An arginine on a strand marks this site on cobyrinic acid A,C-diamide synthase from Salmonella enterica, beside a loop rich in hydrophobic side chains. A helical minibinder of 71 residues is modelled against it. All structures and outcomes here are computed, not measured, with effects on binding inferred from how each predicted interface scores.

Target sequence: MAARHHAFILAGTGSGCGKTTVTLGLLRLLQKRALRVQPFKVGPDYLDTGWHTAICGVASRNLDSFMLPPPVLNALFCEHMQQADIAVIEGVMGLYDGYGVDPNYCSTAAMAKQLGCPVILLVDGKAVSTSLAATVMGFQHFDPTLNLAGVIVNRVTSHAHYQLLKNAIEHYCSLPVLGYVPPCDGVALPERHLGVNYRQRIPRQSAIMA

Starting binder: MSKELKKFKFKFFIFREYYQAGDPSSDDLLYGLAYSSLELPDEDVEEILKKQPEEVREKFYKYREKWRRRQ

The predicted pose of the binder on its target:
């Protein structure tokens, strides 16, 4: 059971928390450090994997629990990690959002448990103070078996505001707050101007699955 | 048609979407389809694969044999 490669999942509280932007920034930082980075995306969205691939020069891979039986997904994850020092896994939607109402069906949380990966929760720090700790606490306690290992606070413009949020979260949740990311106004994702991507065409909306 | 065969056909259709887009994950999906096919009769699998591009068909059966050896 050999030397470990490092891996973590960046998950959000929902689709609008900035997961993609922060993921791309982390990938660029790790690549600047001359680390071999293997990016992944939870779910079927090949658009996000394209952006990962462009930054890393290594093909990002979809961790699609619907398409890939667990033994296959685990084998492929291990295979892709063999050429990497670290994996960065971008979550889908909110941490507990999957197909339907079951938080263990095709969710980021289910993937984290299946792979044994720690989760870093990305939370939106804009226009909020101590209440953000309540948000983090909710995610922390919704499934106590999940390895929620830390928090990153997005869209915070001042260090003083960050420090307030960090102190609140660390005090009430006993989770490390790893840092913050300012709003990226000048580099807003030029992504989904049409509002439709490949993921939206996948049969979550189809009864033929039944 | 069996429930499992219906699922397999649907997943194969999804794989084809990735394949047509040139997405690198298409190969991973094909590897998973090959695994899933082990529970299906050979004739049902061949009915689907006989209509596929030669490249897809060759890889699929290579992966399917690889999974059989592990079983």
């Amino acid at each position: 059971m050999a030397a470990r490669h490092h891996a973590f999942i960046l998950a959000g509280t929902g689709s609008g928390c900035g997961k993609t932007t922060v993921t791309l920034g982390l990938l660029r930082l790790l690549q600047k450090r001359a680390l071999r980075v293997q990016p992944f995306k939870v779910g079927p969205d090949y658009l996000d994997t394209g952006w990962h691939t462009a930054i890393c020069g290594v093909a990002s891979r979809n961790l699609d629990s619907f398409m890939l039986p667990p033994p296959v997904l685990n084998a492929l994850f291990c295979e892709h990690m063999q050429q990497a020092d670290i994996a960065v896994i971008e979550g889908v939607m909110g941490l507990y959002d999957g197909y339907g109402v079951d938080p263990n069906y095709c969710s980021t949380a289910a993937m984290a448990k299946q792979l044994g990966c720690p989760v870093i929760l990305l939370v939106d720090g804009k226009a909020v103070s101590t209440s953000l700790a309540a948000t983090v606490m909710g995610f922390q306690h919704f499934d106590p078996t999940l390895n929620l290992a830390g928090v990153i606070v997005n869209r915070v413009t001042s260090h003083a505001h960050y420090q307030l949020l960090k102190n609140a979260i660390e005090h009430y949740c006993s989770l490390p707050v790893l840092g913050y990311v300012p709003p990226c106004d000048g580099v807003a994702l030029p992504e989904r101007h049409l509002g439709v991507n490949y993921r939206q065409r996948i049969p979550r909306q189809s009864a033929i699955m039944a | 048609m069996s429930k499992e065969l219906k699922k397999f056909k649907f997943k194969f259709f999804i794989f084809r979407e990735y394949y047509q887009a040139g997405d690198p994950s298409s190969d991973d999906l094909l590897y998973g389809l090959a695994y899933s096919s082990l529970e299906l009769p050979d004739e049902d699998v061949e009915e689907i694969l006989k209509k596929q591009p030669e490249e897809v068909r060759e890889k699929f059966y290579k992966y399917r044999e690889k999974w059989r050896r592990r079983q």

Each step makes replacements in the template, the best binder so far, and is compared with it.

## Two polar sites

What does Ser25Asn + Asp27Arg do? It is superior by the score and becomes the template. Asn25, in the binder's second helix, keeps serine's hydrogen bonds to target Asn62, adds one to the Ser60 backbone and lies against Arg61. Arg27 forms a salt bridge with target Glu79, where aspartate had no steady partner. Either gain may offset the packing lost at target Pro44, Tyr46 and Val72.

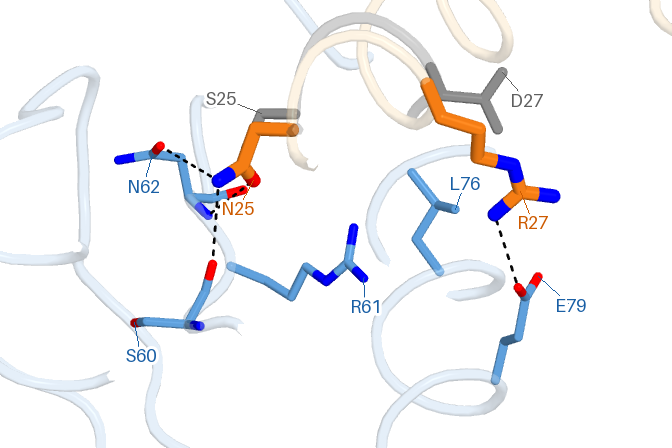
Ser25Asn + Asp27Arg near target Ser60, Arg61, Asn62 and Glu79, with old side chains gray, new ones orange and target residues blue. In every panel, a dashed line is a polar contact in that particular model; the discussion ignores those that don't recur across predictions.

## Facing the strand

How does Asn25Leu + Asp28His fare? It is far inferior, with no reliable binding pose predicted. Leucine cannot make Asn25's side-chain hydrogen bonds, and histidine lacks the negative charge that pairs Asp28 with target Arg61. Both losses may matter.

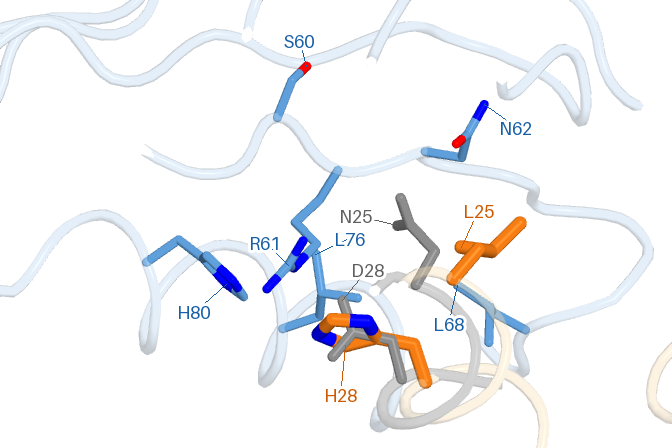
Asn25Leu + Asp28His near target Arg61, Asn62 and His80.

## Early in two helices

What comes of Lys3Glu + Pro24Asn? The score rates it inferior. Position 3 has no lasting contact either way, and Asn24 retains proline's packing on target Ala59 and backbone bond to Arg61. Neighbouring Asn25, however, loses touch with target Ser60 and Arg61, a possible cause.

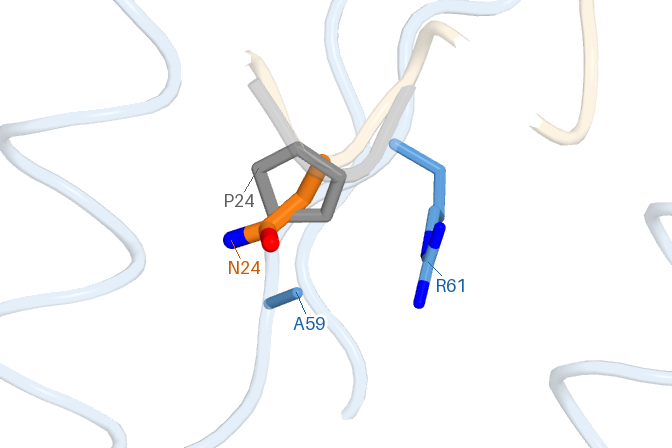
Pro24Asn beside target Ala59 and Arg61.

## The first helix

Does Phe10Tyr + Glu17Ser change anything? The score is about level, so the template stays. Tyr10 still rests on target Phe66, though no longer on Arg201, and neither residue at 17 holds a steady contact.

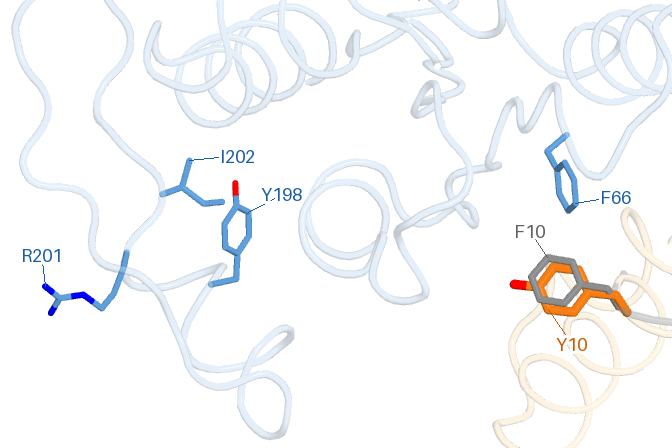
Phe10Tyr with target Phe66 and Arg201.

## A charge beside methionine

What about Ile14Glu + Ser36Ala? It scores much like the template and is not kept. Glu14 preserves isoleucine's packing on target Met67 and pairs with Arg204, but sits near the like charge of Asp64, so attraction and repulsion may cancel. Ala36 gives up only a faint touch on target Pro69.

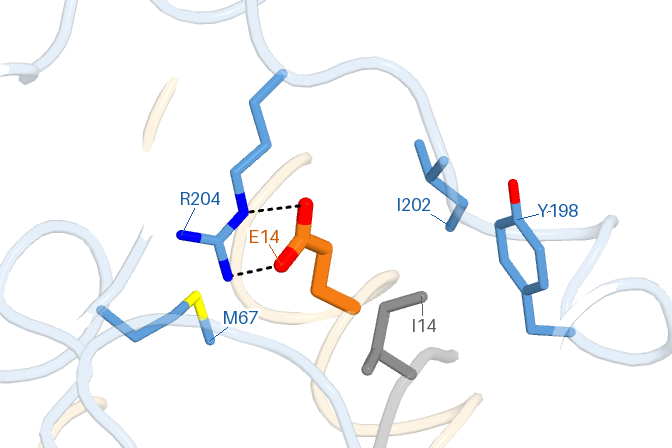
Ile14Glu near target Met67 and Arg204.

## The start of the second helix

How does Pro24Thr + Asn25Ala compare? By the score it is far inferior. Thr24 merely grazes target Arg61, without proline's backbone bond or packing on Ala59. Ala25 meets target Tyr46 instead of bonding to Ser60 and Asn62. Losing these polar links together probably explains the drop.

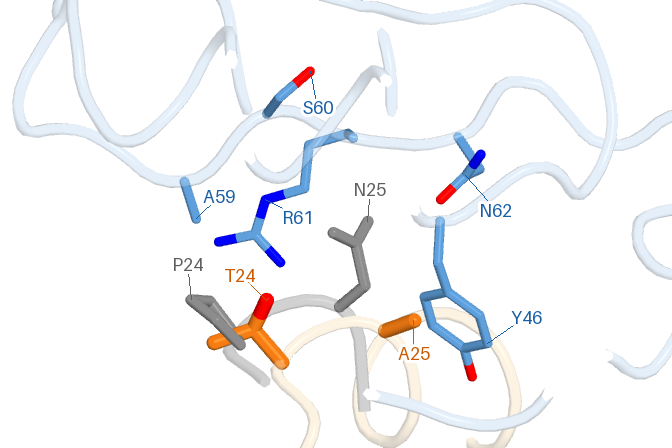
Pro24Thr + Asn25Ala near target Tyr46, Ala59, Arg61 and Asn62.

## Proline and glutamate

What follows from Glu17Gln + Pro24Ala? The score hardly moves, and the template stands. Position 17 remains without a steady partner. Ala24 leaves target Ala59 but keeps the backbone bond to Arg61, suggesting that the proline ring is dispensable.

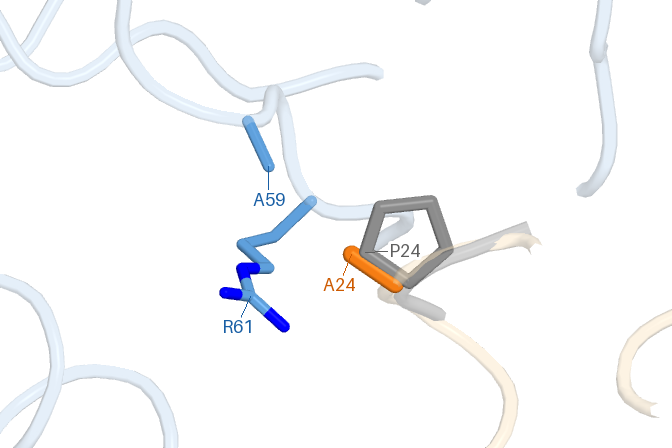
Pro24Ala beside target Ala59 and Arg61.

## Two glutamates

Where does Asp23Glu + Gly32Glu land? It is far inferior to the template. In the binder's loop, Glu23 exchanges packing on target Tyr46 for a hydrogen bond to Tyr198. Glu32 presses on target Leu68, Pro69 and Val72, which glycine only brushed. The binder shifts, and its Phe10 and Lys11 leave target Phe66. Bulk and charge against a nonpolar patch are plausible causes, though Glu23 may contribute.

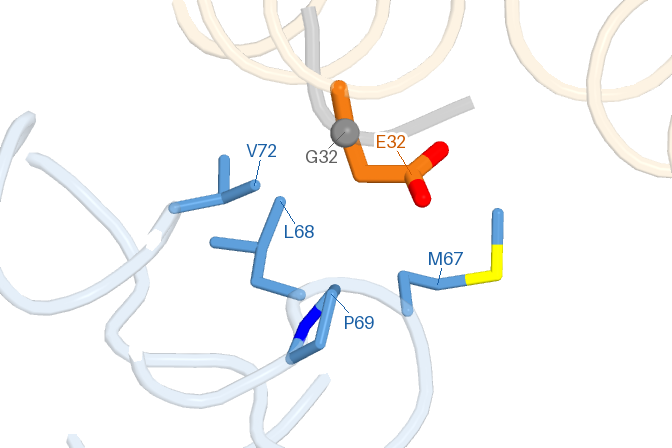
Gly32Glu against target Leu68, Pro69 and Val72.

## Along the second helix

What does Leu29Tyr + Tyr35Thr bring? The result is roughly even and is not carried forward. Tyr29 keeps leucine's packing on target Met67 and Leu68 and adds hydrogen bonds to Asn62 and Asp64, while binder Asn25 loses one to Asn62. The smaller Thr35 still meets target Val72 but not Pro69 or Pro71, perhaps offsetting a gain.

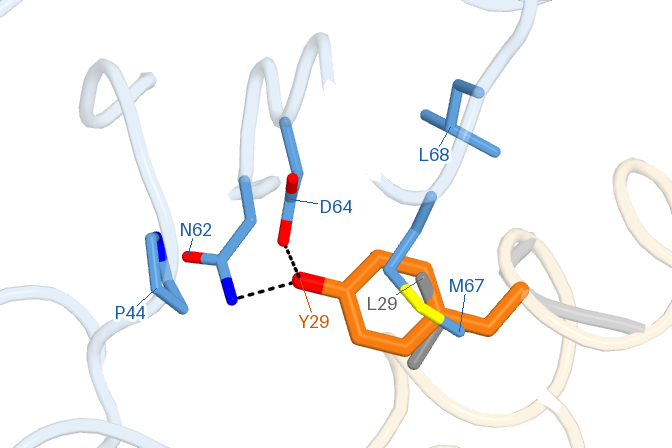
Leu29Tyr among target Asn62, Asp64, Met67 and Leu68.

## Two nonpolar neighbours

And Pro24Val + Asn25Ala? This pair proves inferior by the score. Val24 stays on target Ala59 but lacks the backbone bond to Arg61, and Ala25 only skims Asn62. Packing apparently cannot stand in for the hydrogen bonds along this edge.

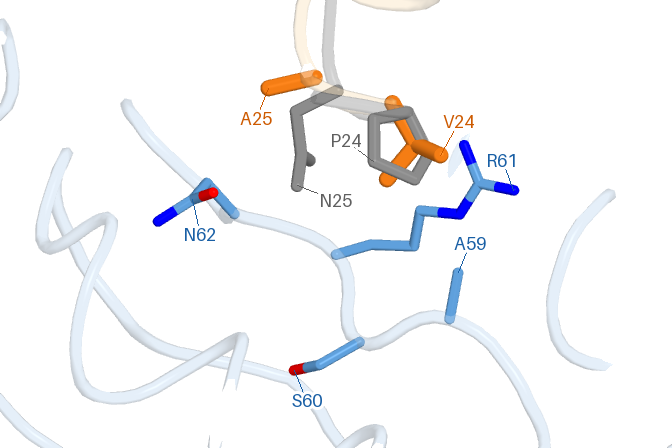
Pro24Val + Asn25Ala along target Ala59, Ser60, Arg61 and Asn62.

## The second and fourth helices

How does Leu29Tyr + Lys66Glu perform? The score finds it superior, making it the new template. Tyr29 again adds bonds to target Asn62 and Asp64 while covering Met67 and Leu68, a mixed surface suited to a ring with a hydroxyl. The pose shifts, binder Ile14 reaches target Phe66, and Asn25 gives up a bond to Asn62. Binder position 66 has no steady contact before or after, so tyrosine is the likelier contributor, though it is not tested alone.

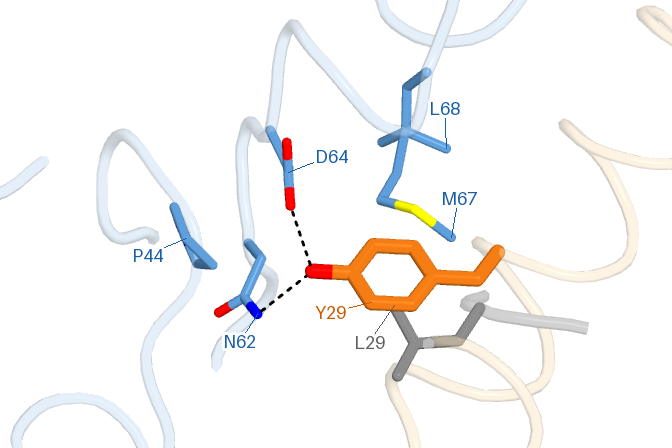
Leu29Tyr with target Asn62, Asp64, Met67 and Leu68.

## Two aromatic sites

What happens with Phe10Ile + Tyr29Asn? The score is essentially unchanged, and the template remains. Ile10 still packs on target Phe66, now joined by binder Lys7. Asn29 retains only target Met67, losing tyrosine's hydrogen bonds. The contacts do not clearly explain why this costs so little.

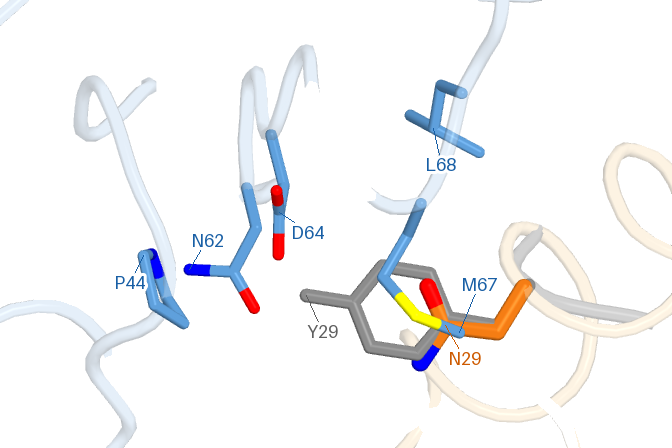
Tyr29Asn near target Asn62, Asp64 and Met67.

## Leucine and histidine

How does Phe10Leu + Asp28His score? It comes out inferior. Leu10 maintains contact with target Phe66. His28 still packs on target Leu76 and bonds to His80, but forms no salt bridge with Arg61, which now has binder Arg27's like charge nearby. The missing negative charge is the probable cause.

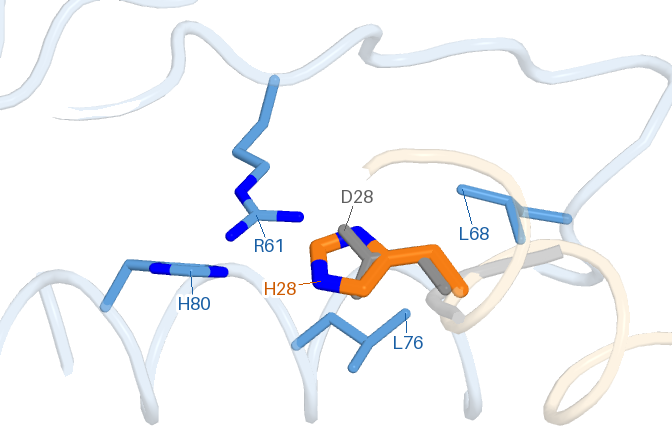
Asp28His among target Arg61, Leu76 and His80.

## Positions 10 and 17

Does Phe10Tyr + Glu17Met make a difference? Scarcely any by the score, and it is set aside. Tyr10 sits on target Phe66 as phenylalanine does, and Met17, like glutamate, only grazes Tyr46. Binder Asp23 leaves target Tyr46 at no evident cost.

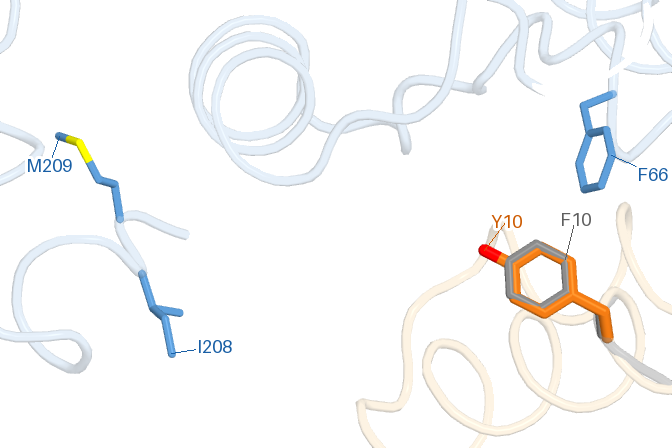
Phe10Tyr beside target Phe66.

## Lysine and asparagine

What results from Lys11Leu + Asn25His? The score places it far below the template. Leu11 meets target Met67 and Leu68 but cannot make lysine's hydrogen bond to the Phe66 backbone. His25 keeps the bond to target Asn62's backbone but not Ser60's. The binder shifts, taking its Phe10 and Ile14 off target Phe66. Either replacement could be responsible.

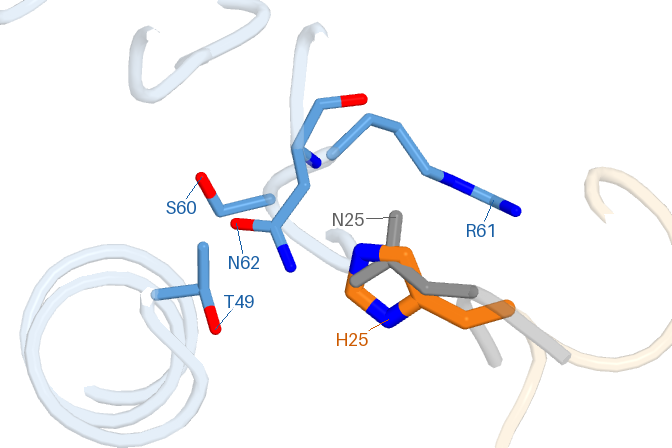
Asn25His beside target Ser60, Arg61 and Asn62.

## Two charged sites

What is the effect of Lys11Ala + Asp28Phe? It is far inferior, and the prediction settles on no dependable pose. Alanine cannot supply Lys11's bond to target Phe66, nor phenylalanine Asp28's links to Arg61 and His80. Both helices probably lose an anchor at once.

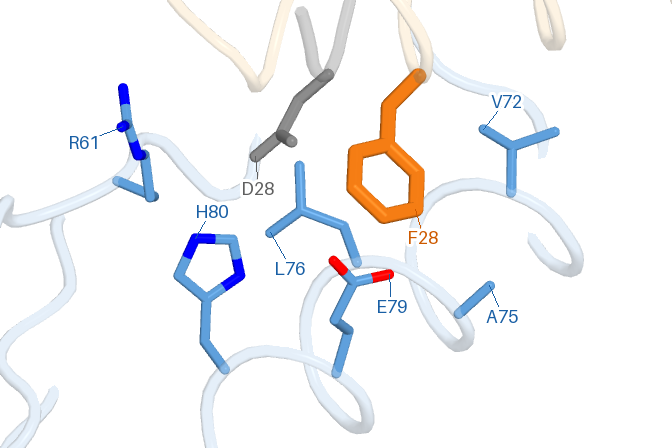
Asp28Phe near target Arg61, Leu76 and His80.

## What this target wants

The best design carries Ser25Asn + Asp27Arg + Leu29Tyr + Lys66Glu. It is far superior to the start by the score, with a confidently predicted interface.

Final binder: MSKELKKFKFKFFIFREYYQAGDPNSRDYLYGLAYSSLELPDEDVEEILKKQPEEVREKFYKYREEWRRRQ

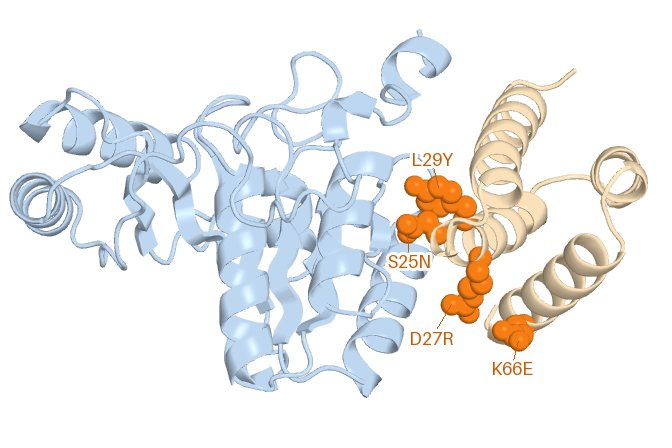
The final complex, with the target pale blue, the binder pale orange and side chains that differ from the start as orange spheres.

Along the target's polar edge, the predictions favor a backbone bond from binder position 24 to Arg61, a compact hydrogen-bonding residue such as asparagine at 25, arginine at 27 facing Glu79, and aspartate at 28 bridging to Arg61 and bonding to His80.

At the target's hydrophobic loop, they favor binder Lys11 bonding to the Phe66 backbone, with an aromatic or branched nonpolar side chain at 10. Tyrosine at 29 fits the boundary between polar and nonpolar surfaces, although a variant with asparagine scores similarly. Binder Tyr35 covers target Pro69, Pro71 and Val72, while position 17 tolerates varied chemistry.

The predictions argue against nonpolar residues at binder position 25, removing the charges at 11 or 28, and a large acid at 32. Because every step pairs two replacements, these preferences for single positions remain inferences.